Student: The target is small ribosomal subunit protein bS6 from Gammaproteobacteria.

Target sequence: MRHYEIVFMVHPDQSEQVPGMIERYTGILTQDGGTIHRLEDWGRRQLAYPINKLHKAHYVLVNVEATAEAVEELETAFRFNDVVLRNLVMRTKDAVTEQSPMAKEERREKRDEKPFEKPAEKPVAAVEETAAPAPVEEGDK

Starting nanobody sequence: QLQLVESGGGLVQAGGSMRLSCAASRDIETYILGWHRQAPGKQRELVAKIFSIRTEYADSVKGRFTISRDNTKNTVYLQMNSLKVEDTAVYYCAAREVFERPYYWGQGTQVTVSS

In silico complex, binder last:
């Protein structure tokens, strides 16, 4: 078993489906003995620029200890669910069990600040991992 | 557009402590946030980063530096303890939305550690 941090972005018009999606996806992650260490529903968030003409998306974060097979099945489920706009699966070194200070009611409400500068592209940038180089000259960094 | 403004830098004696702050112009909770530094004649290097509550540190600062965030203030902090002369650099706040490619950078704040 390995530790993972999983973030997925749900179409904002489908926010009412999120509790059912969470149940389904955590079921996939736990079916082989996995353990959900942390789950945060961040609610609908304002996007800096539109994704497919959408200005908002519903974010969910999960920290889990699971088999690689269970995570692969989840990634497949994400690929075949067009309601999931983006996802990111990251391996982590240790369990992440503390809830963020901002996971309360503010995460359930739409929180808008200032708009982002650029429209979001397809999020394959996460394929290179965010721990990859952050030098000023490198791409995704 | 996300704007980042660092503050808190300055001159400090070796062995001392200093706290850097980075104010963001908008909500940062979906962002990977970090501190980088660039010493004269060197390349910019990662010092620490945080996403949600998960933190990572460069080996050279582990146990001495702590990154934290306050989402209600849209602010990221770097607490620097047991400072060494080699920690002298311009420190930059950086942020990247978890699903987007572009990094946003602050203008930098100078930290000078005297012996």
């Amino acid at each position: 078993m390995r530790h993972y941090e999983i973030v997925f972005m749900v179409h904002p018009d489908q926010s009412e489906q999120v509790p059912g999606m969470i149940e389904r996806y955590t079921g996939i992650l736990t079916q082989d003995g996995g353990t959900i260490h942390r789950l945060e529903d961040w609610g609908r968030r304002q996007l800096a620029y539109p994704i497919n003409k959408l200005h908002k998306a519903h974010y969910v974060l999960v920290n889990v200890e699971a088999t690689a097979e269970a995570v692969e099945e989840l990634e497949t489920a994400f690929r075949f669910n067009d309601v999931v706009l983006r996802n990111l699966v990251m391996r982590t070194k240790d369990a992440v069990t503390e809830q963020s200070p901002m996971a309360k009611e503010e995460r359930r409400e739409k929180r808008d600040e200032k708009p982002f500068e650029k429209p979001a592209e397809k999020p394959v940038a996460a394929v290179e991992e965010t721990a990859a180089p952050a030098p000023v000259e490198e791409g995704d960094k | 557009q996300l704007q980042l403004v660092e503050s808190g830098g300055g001159l400090v004696q070796a062995g001392g402590s200093m706290r850097l702050s980075c104010a963001a112009s908008r909500d940062i909770e979906t962002y990977i946030l970090g501190w980088h530094r660039q010493a004269p004649g060197k390349q910019r290097e990662l010092v620490a980063k945080i996403f949600s509550i998960r933190t990572e540190y460069a080996d050279s600062v582990k146990g001495r530096f702590t990154i934290s965030r306050d989402n209600t203030k849209n602010t990221v902090y770097l607490q620097m303890n047991s400072l060494k002369v080699e920690d002298t650099a311009v420190y930059y706040c950086a942020a990247r939305e978890v699903f987007e490619r572009p990094y946003y950078w602050g203008q930098g704040t100078q930290v000078t550690v005297s012996s």

Tutor: None of these binders has been made or tested, so all structures and binding effects are predictions.

Student: Numbering each chain sequentially, what does V98W do in the binder's CDR3?

Tutor: V98 only grazes target Y59 and L88. With tryptophan, the model finds the candidate far less likely to bind and cannot place it reliably. There is probably too little room for so large a ring.

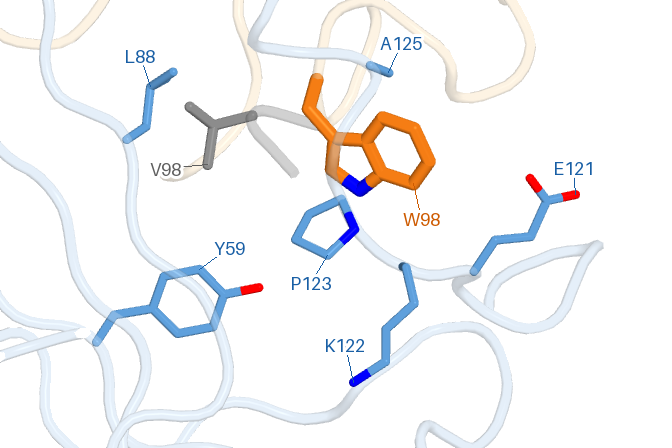
V98W overlaid on the parent pose near target Y59 and L88, with the old side chain gray, the new one orange and target residues blue. Only one of the repeated predictions is pictured each time, with dashes for its possible hydrogen bonds; the description keeps to bonds found in a majority of the models.

Student: What about I53E in CDR2?

Tutor: I53 rests against target R38, V96, E98 and S100. This candidate is less likely to bind, by the model. The pose shifts, and glutamate keeps only the R38 contact. It may sacrifice nonpolar packing while bringing negative charge near target E98.

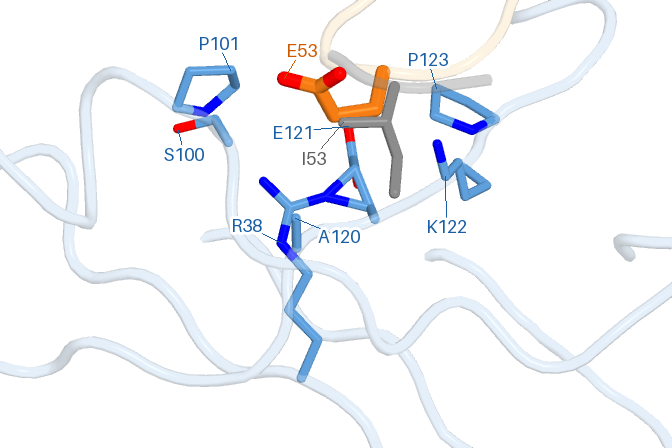
I53E with target R38, S100 and P101.

Student: And F51L, in the same loop?

Tutor: F51 lies against target E5, V7, W42 and L61. Leucine leaves the nanobody about as likely to bind in the model, so the parent sequence stays. In a shifted pose, it touches target L61, V124 and A125, with a backbone hydrogen bond to V124, while binder S52 gains a hydrogen bond to target E40. These contacts may offset losing the ring.

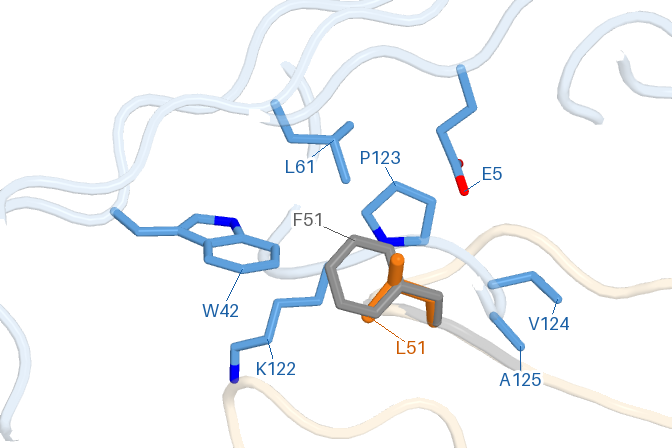
F51L with target W42, L61, V124 and A125, the old binder overlaid on the new pose.

Student: What happens with D27N in CDR1?

Tutor: D27 forms a salt bridge with target R45. The model rates this candidate more likely to bind, and it becomes the parent sequence. N27 has no lasting target contact. The pose shifts, adding packing between binder R54 and target E5 but bringing binder K62 near the like-charged target K93. The contacts don't clearly explain the gain.

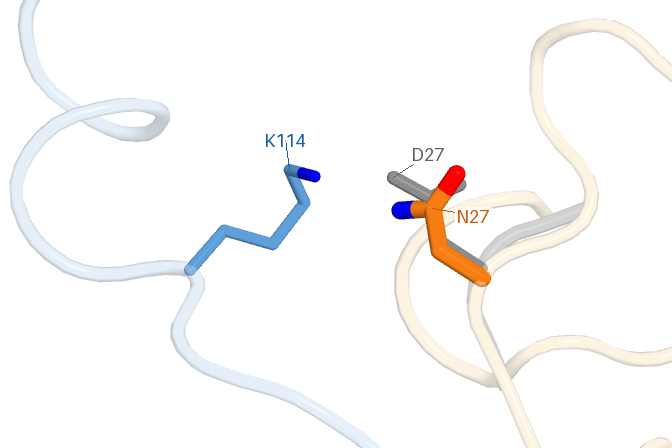
D27N with target K114, the old binder overlaid on the new pose.

Student: How does P102E fare in CDR3?

Tutor: P102 has no consistent partner on the target. Binding is more likely with glutamate, by the model, so P102E joins D27N in the parent sequence. The pose shifts, but E102 also lacks a steady contact here, leaving the reason unclear.

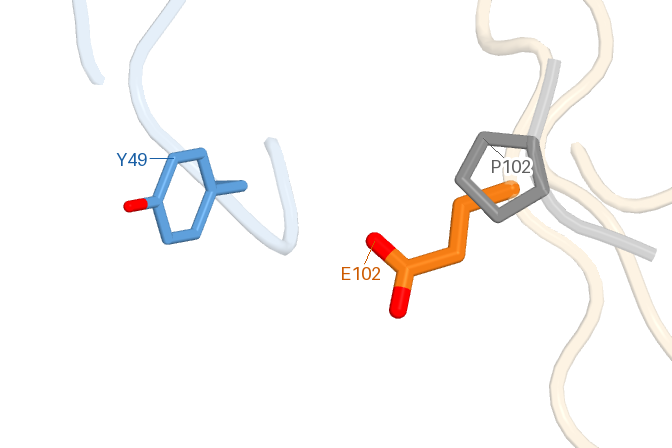
P102E with target Y49.

Student: What about T30I in CDR1?

Tutor: T30 nestles against target W42, R45 and Y59. The candidate is modelled as far less likely to bind. As the pose shifts, isoleucine keeps R45 and Y59 but trades W42 for target L47. Threonine's smaller size or its hydroxyl may suit this spot better.

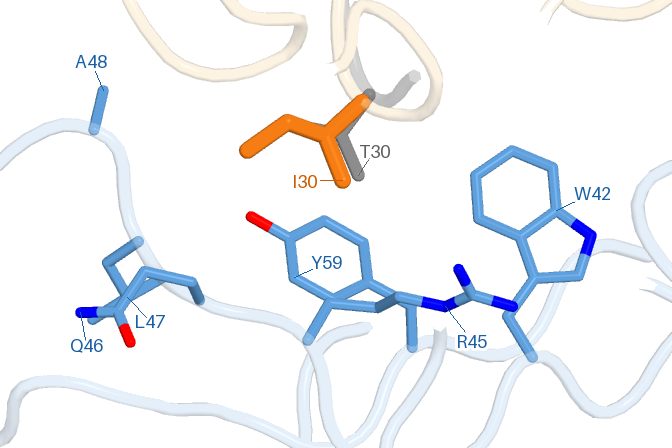
T30I with target W42, R45, L47 and Y59.

Student: And R54H in CDR2?

Tutor: R54 makes a salt bridge with target E5 and lies along E5, T92 and V96. Histidine makes binding far less likely, according to the model. The nanobody takes a different pose, with H54 just brushing T92. Shorter and mostly uncharged, histidine probably cannot replace the charge pair.

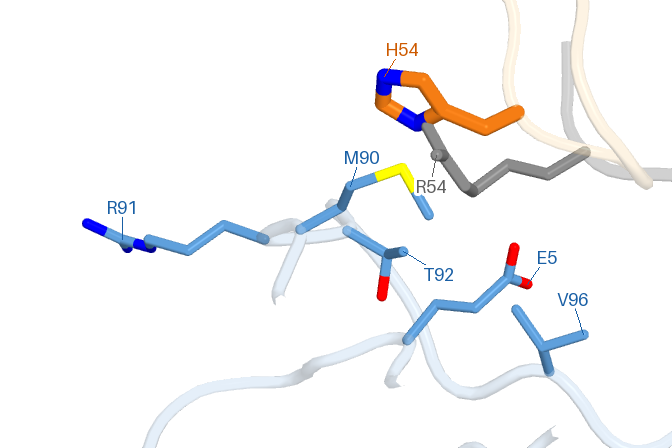
R54H with target E5, T92 and V96.

Student: What does F51V do?

Tutor: In this parent sequence, F51 contacts target E5, V7, W42, L61 and M90. By the model, the valine candidate is far less likely to bind, and no dependable pose emerges. Since leucine is tolerated in the starting sequence, the position seems to need hydrophobic reach more than aromaticity.

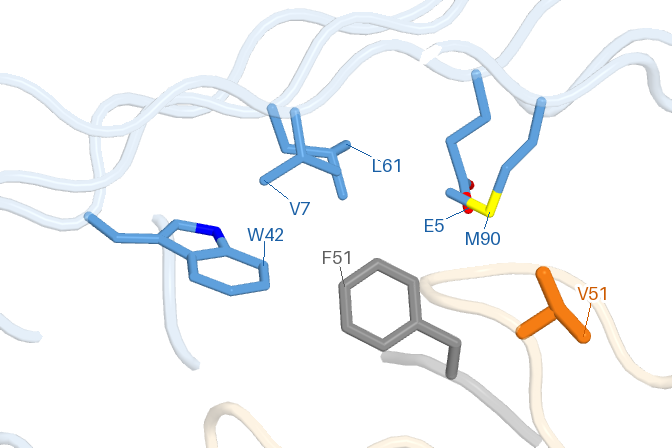
F51V overlaid on the parent pose, with target E5, V7, W42, L61 and M90.

Student: How about E29N in CDR1?

Tutor: E29 forms a salt bridge with target R45, touches target M102 and sits near the like-charged target E105. The model judges this candidate less likely to bind. In the shifted pose, N29 keeps only M102, though binder S52 gains a hydrogen bond to target S100. Giving up R45 without a comparable contact probably accounts for the drop.

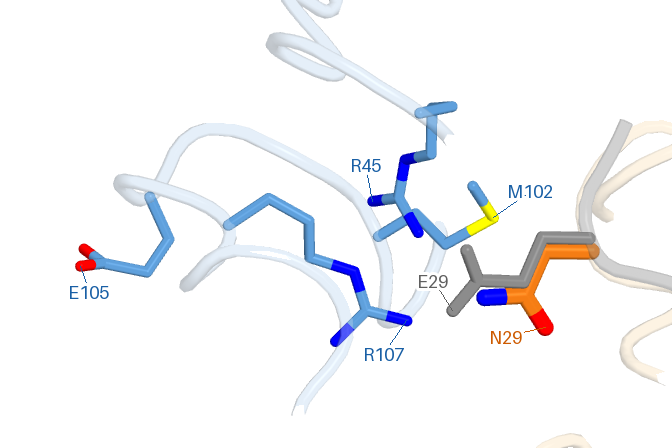
E29N with target R45, M102 and E105.

Student: What comes of E97V in CDR3?

Tutor: E97 hydrogen-bonds to target Y59. With valine, binding is predicted to be less likely. The pose shifts, and V97 leans on target Y49 instead. Its side chain cannot accept a hydrogen bond, and the new packing apparently does not compensate.

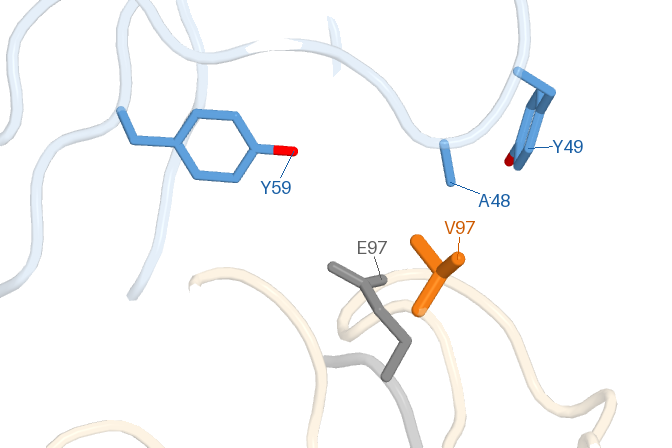
E97V with target A48, Y49 and Y59.

Student: And F99E, nearby?

Tutor: F99 sits among target V7, F8, M9, Y59, R86, N87 and L88. This candidate is far less likely to bind, by the model, which finds no convincing placement for it. Burying a charge in that largely hydrophobic patch of strands is probably costly, even with R86 close.

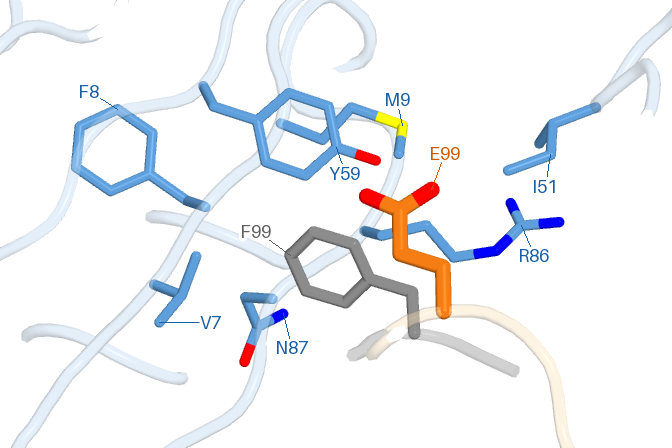
F99E overlaid on the parent pose, with target V7, M9, Y59 and R86.

Student: What about S52Y in CDR2?

Tutor: S52 hydrogen-bonds to target R38 and touches target W42. Tyrosine leaves the nanobody far less likely to bind in the model, with no trustworthy pose. It keeps a hydroxyl, but its ring probably crowds the site and carries that group out of position.

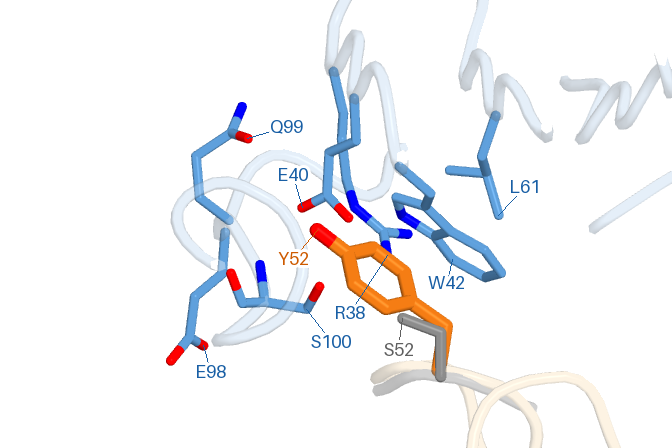
S52Y overlaid on the parent pose, with target R38, E40 and W42.

Student: How does E29I fare?

Tutor: E29 still pairs with target R45, touches target M102 and lies near target E105. The model finds this candidate more likely to bind, so E29I enters the parent sequence. In a different pose, I29 rests against target W42 and R45. Unlike asparagine, isoleucine replaces the salt bridge with nonpolar packing, which may explain their opposite outcomes.

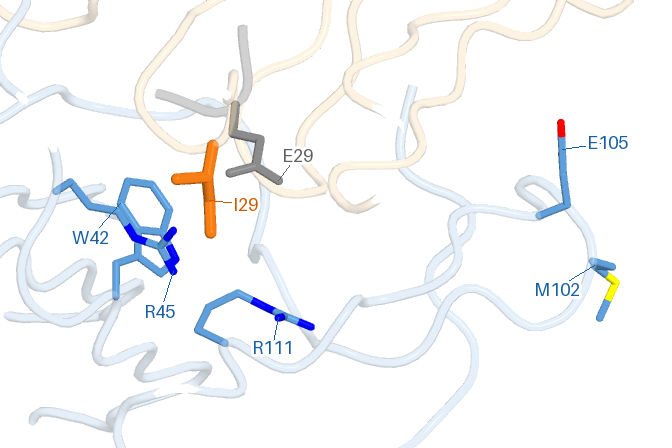
E29I with target W42, R45, M102 and E105.

Student: What does N27F do in that loop?

Tutor: N27 now makes glancing contact with target R45. Phenylalanine makes binding less likely, by the model. The pose shifts, and the ring also only skims R45, so it may be left exposed with little packing in return.

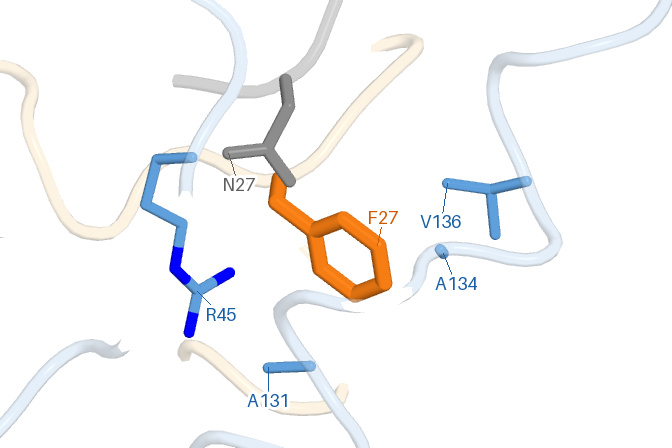
N27F with target R45, A131, A134 and V136.

Student: And T30P?

Tutor: T30 still contacts target W42, R45 and Y59. The model rates the proline candidate far less likely to bind. P30 keeps W42 and Y59 in a shifted pose, but both it and binder I29 lose R45. Binder S52 loses a hydrogen bond to target E40, although binder N27 gains one to R45. Proline's constrained backbone may distort the loop.

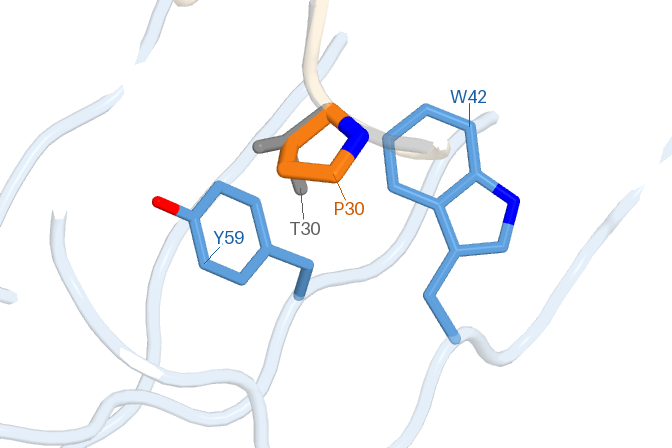
T30P with target W42 and Y59, the old binder overlaid on the new pose.

Student: What happens with R54Y?

Tutor: R54 has its salt bridge to target E5 and lies against target T92 and V96. Binding becomes far less likely in the model. The pose changes, and tyrosine retains only T92. As with histidine, losing the long, positively charged side chain is the likely cause.

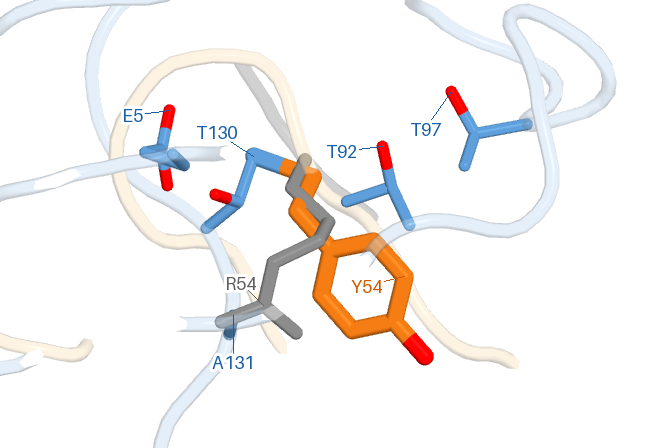
R54Y with target E5, T92 and T97, the old binder overlaid on the new pose.

Student: How about F99H?

Tutor: F99 is surrounded by target V7, M9, Y59, R86, N87 and L88. By the model, this candidate is far less likely to bind, and its placement is uncertain. Histidine is aromatic but smaller and more polar. Together with F99E, this suggests the patch needs a large hydrophobic group.

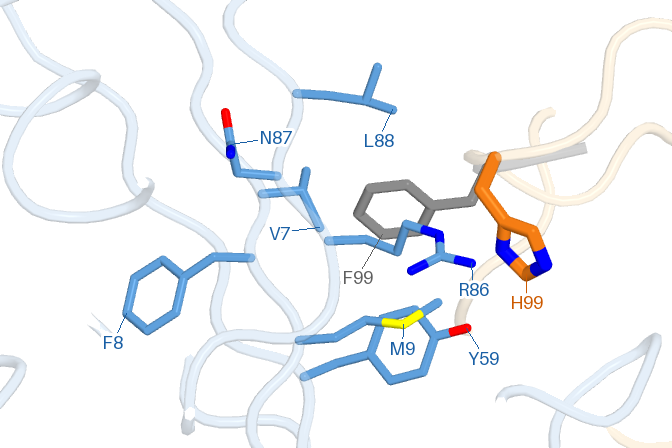
F99H overlaid on the parent pose, with target V7, M9, Y59 and L88.

Student: Which candidate ranks highest overall?

Tutor: The one carrying D27N/E29I/P102E. The model finds it far more likely to bind than the starting nanobody and is confident of its interface.

Final sequence: QLQLVESGGGLVQAGGSMRLSCAASRNIITYILGWHRQAPGKQRELVAKIFSIRTEYADSVKGRFTISRDNTKNTVYLQMNSLKVEDTAVYYCAAREVFEREYYWGQGTQVTVSS

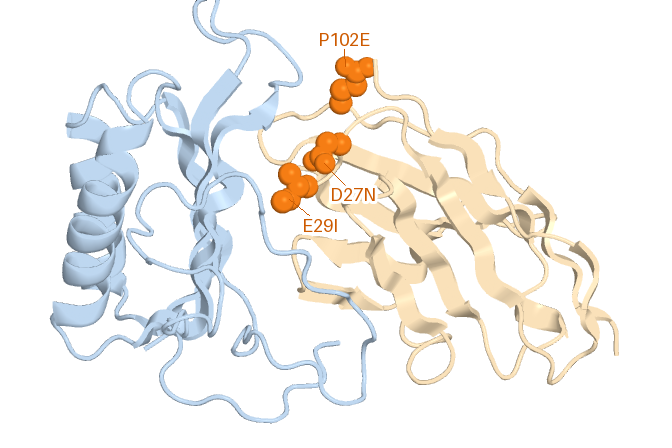
The whole final complex, with the target pale blue, the binder pale orange and the D27N/E29I/P102E side chains as orange spheres.

Student: So what does this target want from a binder?

Tutor: The predictions favor hydrophobic side chains against the target's strands. Binder F99 covers the patch around target V7, M9, Y59 and L88. Binder position 51 suits phenylalanine or leucine near target L61, and binder I29 and T30 meet target W42 and R45.

Around that core, they favor specific polar partners: binder R54 with target E5, a small binder S52 with target R38 and E40, and binder E97 with target Y59. Binder I53 adds packing against target R38 and V96. Binder N27 and E102 are preferred for less clear reasons, though E102 hydrogen-bonds to target Y49 in the final complex.

On the binder, the predictions disfavor large rings at 27, 52 and 98, polar replacements at 99, valine at 51 or 97, glutamate at 53, asparagine at 29, isoleucine or proline at 30, and giving up the arginine at 54.